Interviewer: A tryptophan stands on a helix at this site. The target is a type II toxin-antitoxin RelE/ParE family toxin from Actinomycetes, or possibly one domain of it: MSDRYDLLVARPARRALTQELPIKIAMAVWELLDGALRNDPYRVGKPLRDPFVGQWVARRSSYRVRYRIDEDKHAVVVLDVRARADAYHPRRA

The starting binder is a nanobody, numbered sequentially along its chain: DVQLVESGGGLVQPGGSLRLSCAASESISGILFLAWYRQGPGEQRELVAVIADSGKTDYADSVKGRFTISRDNAKNMVYLLMSNLRPEDTAVYYCNRVFGSPWGQGTQVTVSS

Backbone model:
């Protein structure tokens, strides 16, 4: 069994979670980050290609999370968090 | 894990007010989301109010306009100011990190004439 990954949240992602996102979405994101993402970051998302090689994305119905996995530090670094299509308050195109 | 101890509950008449307190065993300044929950007899625990470390808040519809959550990072305290209390607010109230454990003992609030 592997230990859980440490969770590091970059400043833009922390700002999104605590200030920019609707709190209900932010809480759902936090559940993913502190749960499944720390347990198995390779399973919860998909790797990105050029120009973002080395980064990953996890998508859910109301949000997406961009992250990278630092195996040297046994940590997941959350780079960006965004709501999807204004899931709480839909916007017109 | 941060230990959180609730206090301030009691018996109050409908329309009355109470302030609940939650004392943390260590600094809360880095905790992203702190919340109050409540559990009535035979019911599941429900979220009542949440506060982010930015100060942003949200409330359950049933308590909006009547309850106010606040946090004092310097004192390691979270508060719930309850006003215009109703019998349906009767419950054990719990403070915790959002998706945190363990749960404290809670503090009983009873609203009765």
């Amino acid at each position: 069994m592997s230990d859980r990954y440490d969770l590091l949240v970059a400043r833009p992602a922390r700002r999104a979670l605590t200030q920019e996102l609707p709190i209900k979405i932010a809480m759902a994101v936090w559940e993913l980050l502190d749960g499944a993402l720390r347990n198995d970051p390779y399973r919860v998302g998909k790797p990105l290609r050029d120009p973002f090689v080395g980064q990953w994305v996890a998508r859910r119905s109301s949000y997406r999370v961009r992250y990278r996995i630092d195996e040297d530090k046994h940590a997941v670094v959350v780079l960006d968090v965004r709501a999807r299509a204004d899931a709480y308050h839909p916007r017109r195109a | 894990d941060v230990q959180l101890v609730e206090s301030g509950g009691g018996l109050v008449q409908p329309g009355g007010s109470l302030r609940l307190s939650c004392a943390a065993s260590e600094s809360i300044s880095g905790i992203l989301f702190l919340a109050w929950y409540r559990q009535g007899p035979g019911e599941q625990r429900e979220l009542v109010a949440v506060i982010a470390d930015s100060g942003k808040t949200d409330y359950a519809d049933s308590v909006k306009g009547r309850f106010t959550i606040s946090r004092d990072n310097a004192k390691n305290m979270v508060y719930l100011l309850m006003s215009n209390l109703r019998p349906e607010d009767t419950a054990v109230y719990y403070c915790n990190r959002v998706f945190g454990s363990p749960w404290g003992q809670g503090t009983q609030v009873t609203v009765s004439s």

What meets that tryptophan?

Designer: The target's W30 lies against binder L32 and F33 in CDR1. CDR2 reaches target R14, T18 and I23, while CDR3 rests on target M27 and E31. Every structure and binding effect here is a computer prediction, not a measurement.

Interviewer: The starting design is the incumbent. How does a candidate with L32F, V50L and D53I compare?

Designer: It is inferior by the score. Binder F32 adds target V9 and L17, and L50 keeps the same partners. However, I53 gives up the salt bridge to target R14, and binder K56 loses its hydrogen bond to the target's L21 backbone. No single edit can be blamed.

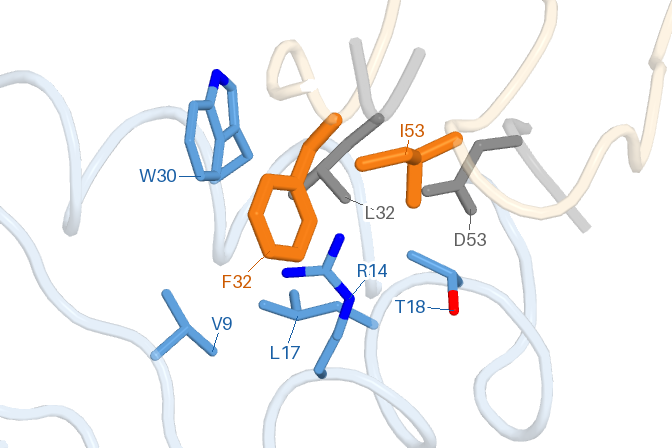
L32F and D53I near target R14, T18 and W30, with old side chains gray, new ones orange and target residues blue. These views use one predicted model apiece and draw its polar contacts as dashes; the description keeps to bonds found in a majority of the models.

Interviewer: What about G30I, F33Y and S54R?

Designer: Far inferior by the score. In the incumbent, F33 lies against target A26 and W30, and S54 bonds to the target's T18 backbone. The candidate cannot be placed reliably, so no new contacts explain the result.

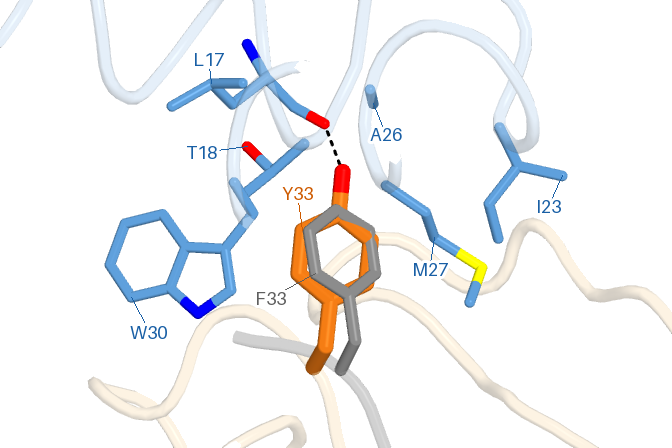
F33Y near target I23, A26, M27 and W30.

Interviewer: And F99R alone?

Designer: This candidate is superior by the score and becomes the incumbent. Phenylalanine simply rests against target E31. Arginine forms salt bridges with target E31 and D34, bonds to the D34 backbone and touches W30. Matching that acidic pair probably outweighs approaching the target's positive R4.

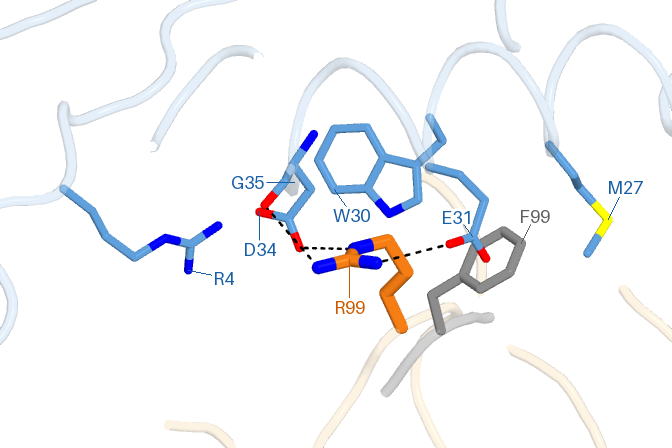
F99R near target R4, W30, E31 and D34.

Interviewer: With R99 in place, what do L32F, V50M and D53N do?

Designer: By the score, they leave it far inferior. Binder F32 adds target V9 and T18, M50 keeps its neighbours, and neutral N53 drops the salt bridge to target R14. Binder D58 gains one with target K24, but R99 loses target W30 and its bridge to E31, suggesting a disturbance that spreads to CDR3.

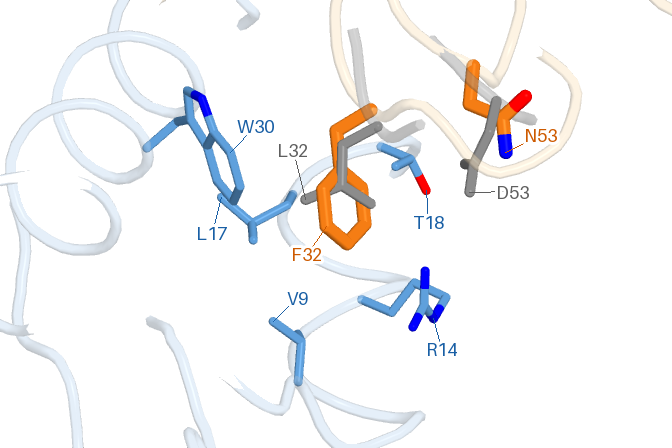
L32F and D53N near target V9, R14, T18 and W30.

Interviewer: How about K56R, R99P and S101D?

Designer: That set is inferior by the score. Binder R56 adds target I23 and a bond to the T18 backbone, while position 101 makes no lasting contact. Proline at 99 retains only a touch on target D34, and the missing salt bridges are a likely cost.

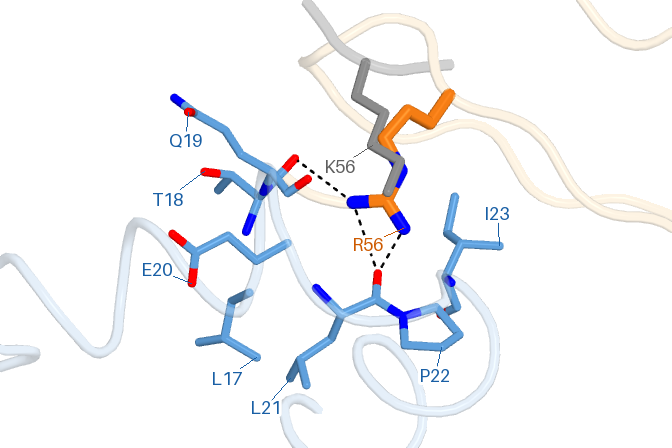
K56R near target T18, Q19, L21 and I23.

Interviewer: And D53P, S54N and R99S?

Designer: The result is far inferior by the score. Binder P53 lets go of target R14, and N54 loses the bond to the target's T18 backbone. Binder S99 hydrogen-bonds to target D34 but cannot replace arginine's salt bridges. Polar contacts disappear in both loops together.

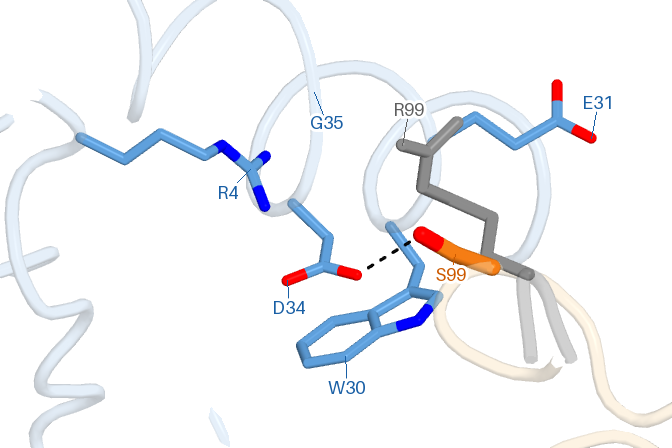
R99S near target W30, E31 and D34.

Interviewer: What follows from F33M, A52L and K56R?

Designer: A new incumbent, superior by the score. Binder M33 keeps target A26 and W30, trading L17 and I23 for M27. The larger L52 and R56 both reach target I23, which binder V50 releases, and R56 still bonds to the target's L21 backbone. Better filling around I23 may help, but no edit is isolated.

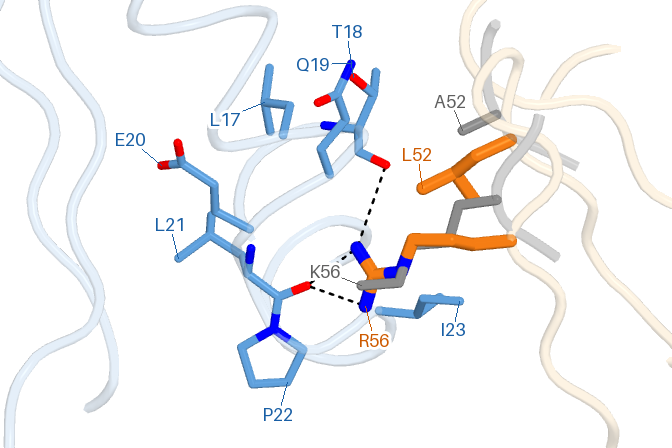
K56R and A52L near target T18, Q19, L21 and I23.

Interviewer: From there, L32V, M33F and Y59S?

Designer: Inferior by the score. Binder F33 keeps methionine's partners, and position 59 has no stable contact either way. The shorter V32 holds target T18 but loses R14 and W30, which plausibly accounts for the drop.

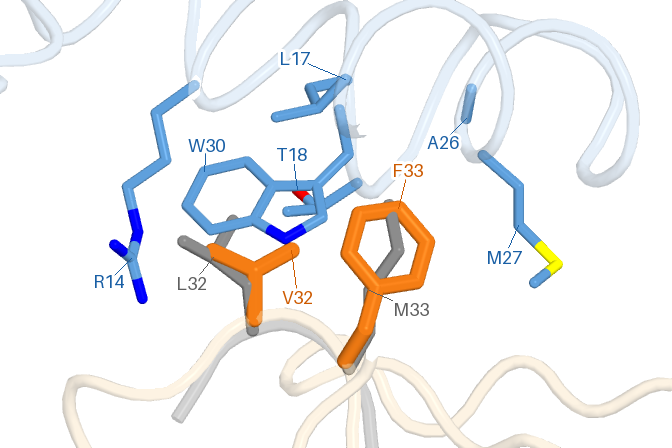
M33F and L32V near target R14, T18, M27 and W30.

Interviewer: What does R56I do by itself?

Designer: It makes the candidate far inferior by the score. Arginine lies along target Q19 and I23 and bonds to the L21 backbone, whereas isoleucine only grazes the area. This position appears to need a long side chain that can donate hydrogen bonds.

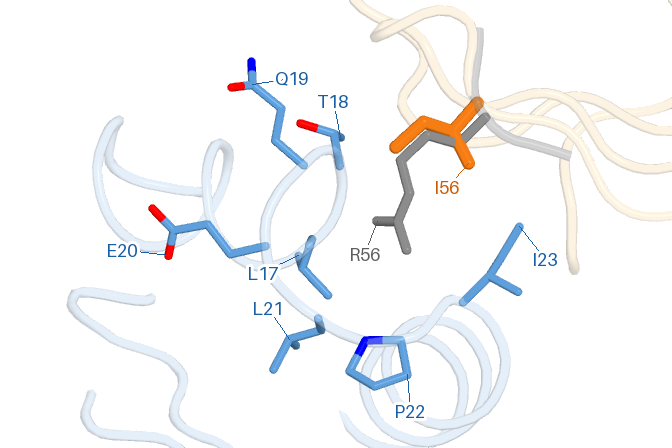
R56I near target Q19, L21 and I23.

Interviewer: And V50M, S54N and V98G?

Designer: By the score, that is inferior. Binder M50 adds target I23, and here N54 preserves the bond to target T18. Glycine at 98 loses valine's contact with target M27 and W30, including a backbone hydrogen bond. CDR3 may loosen, despite new contacts elsewhere.

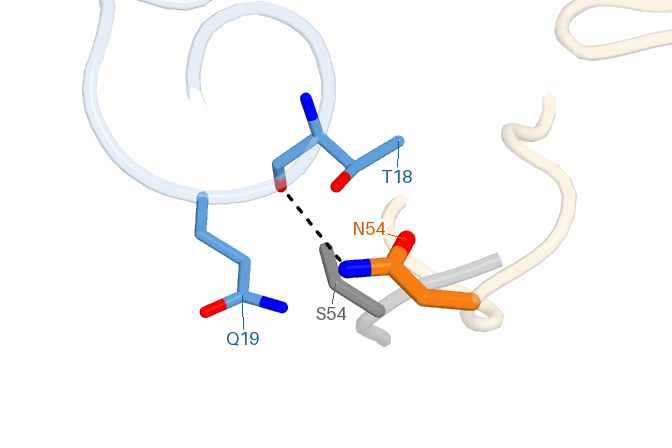
S54N near target T18 and Q19.

Interviewer: How does G30D fare?

Designer: It is about level by the score, so the incumbent stays. Glycine's backbone bonds to target R14, while aspartate merely brushes that residue. The opposite charges form no salt bridge.

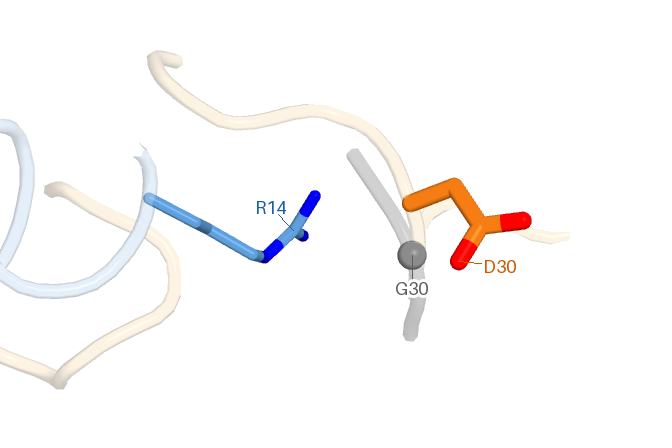
G30D near target R14.

Interviewer: What of S54Q, T57V and D58W?

Designer: Together they are far inferior by the score. Binder Q54 loses the bond to the target's T18 backbone, and position 57 remains peripheral. Binder W58 gains target M27 but forfeits the salt bridge to K24. Added bulk seems a poor exchange for those polar links.

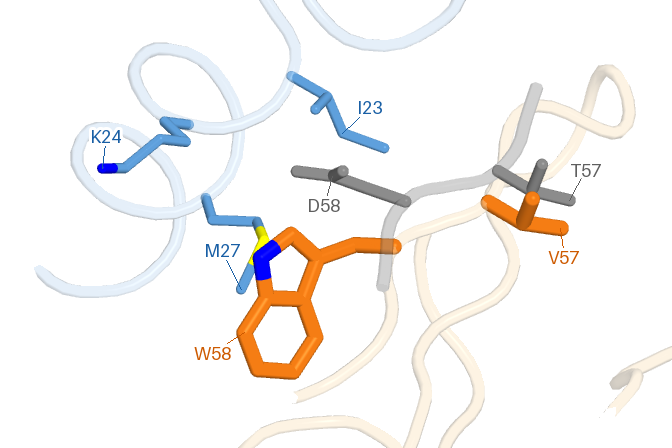
D58W and T57V near target I23, K24 and M27.

Interviewer: And L32V, L52Y and V98R?

Designer: This candidate is inferior by the score. Binder R98 trades target M27 and W30 for salt bridges with E31 and D34, V32 loses target R14, and Y52 loses target I23. The nanobody also shifts, breaking its bonds to the target's T18 and L21 backbone, which may outweigh the new charge pairs.

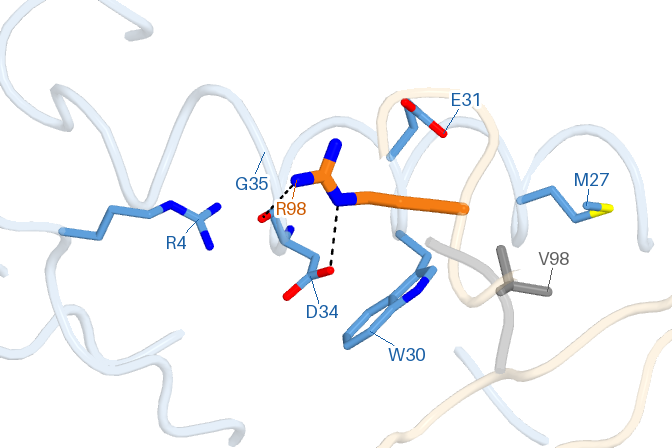
V98R near target M27, W30, E31 and D34.

Interviewer: What about S101D on its own?

Designer: The candidate and incumbent are roughly tied by the score, and the edit is not kept. Neither serine nor aspartate engages the target steadily here.

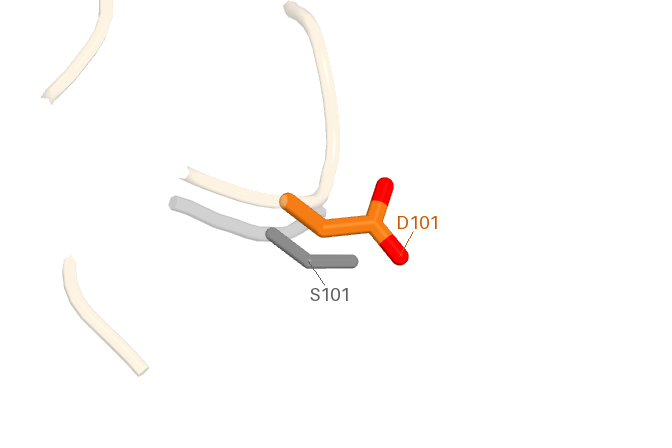
S101D, with no target residue close enough to draw.

Interviewer: How do M33F, R56T and R99P compare?

Designer: They prove far inferior by the score. Binder F33 loses target A26, T56 loses the bond to target L21, and P99 gives up the bridges to target E31 and D34. The nanobody moves, and its S54 no longer bonds to target T18. Removing anchors from both CDR2 and CDR3 is the likely trouble.

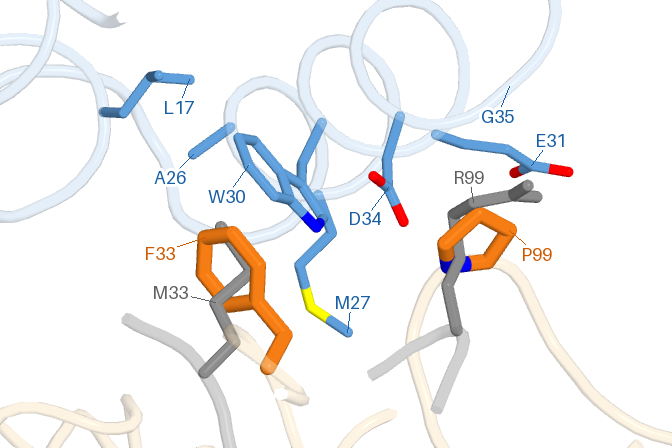
R99P and M33F near target A26, W30, E31 and D34.

Interviewer: And R56L, Y59D and V98F?

Designer: Also far inferior by the score. Leucine at 56, like isoleucine, cannot bond to the target's L21 backbone, and position 59 stays uninvolved. Binder F98 touches target E31 but loses the backbone bond to W30. It may also crowd binder R99, which loses target W30 and its bond to the D34 backbone.

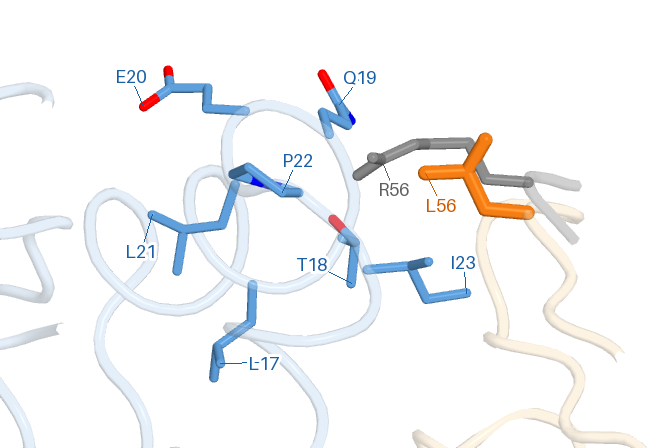
R56L near target T18, L21 and I23.

Interviewer: What happens with G30D, D53A and T57A?

Designer: The candidate is superior by the score and replaces the incumbent. Binder D30 keeps the backbone bond to target R14, A53 surrenders the salt bridge to that same arginine, and A57, like threonine, only skims target I23. These contacts do not explain the gain, and G30D alone makes little difference.

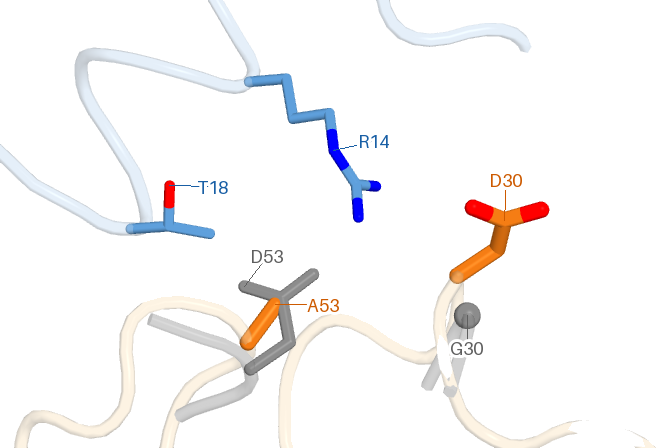
D53A and G30D near target R14 and T18.

Interviewer: Which design is best overall?

Designer: That one, far superior to the start by the score, with a confidently predicted interface. It carries G30D, F33M, A52L, D53A, K56R, T57A and F99R: DVQLVESGGGLVQPGGSLRLSCAASESISDILMLAWYRQGPGEQRELVAVILASGRADYADSVKGRFTISRDNAKNMVYLLMSNLRPEDTAVYYCNRVRGSPWGQGTQVTVSS

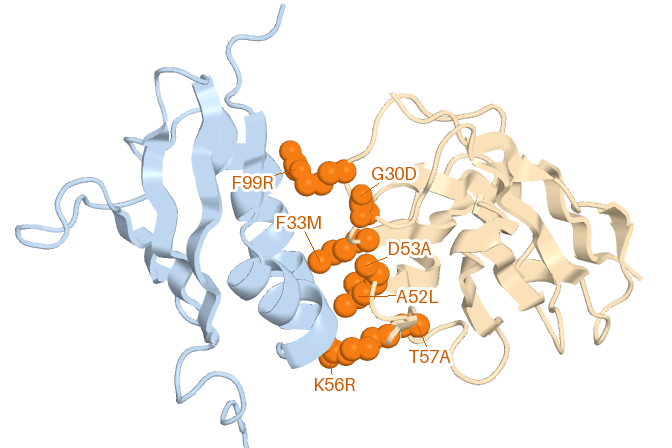
The whole final complex, with the target pale blue, the binder pale orange and side chains that differ from the start as orange spheres.

Interviewer: So what does this target want from a binder?

Designer: The predictions favor a hydrophobic centre flanked by long, polar side chains. The clearest cases, each backed by a single edit, are binder R99, facing target E31 and D34, and a long hydrogen-bond donor such as R56, reaching the target's L21 backbone.

With less certainty, since the edits come in groups, they favor medium-sized nonpolar residues in between: binder L32, M33 and V98 around target W30, V50 on target M27, and L52 on target T18 and I23. They also favor keeping binder S54 bonded to the target's T18 backbone and binder D58 paired with target K24. The salt bridge to target R14 appears dispensable.

They disfavor shorter, nonpolar residues at binder position 56, losing the positive charge at 99, and added bulk that comes at the cost of backbone hydrogen bonds.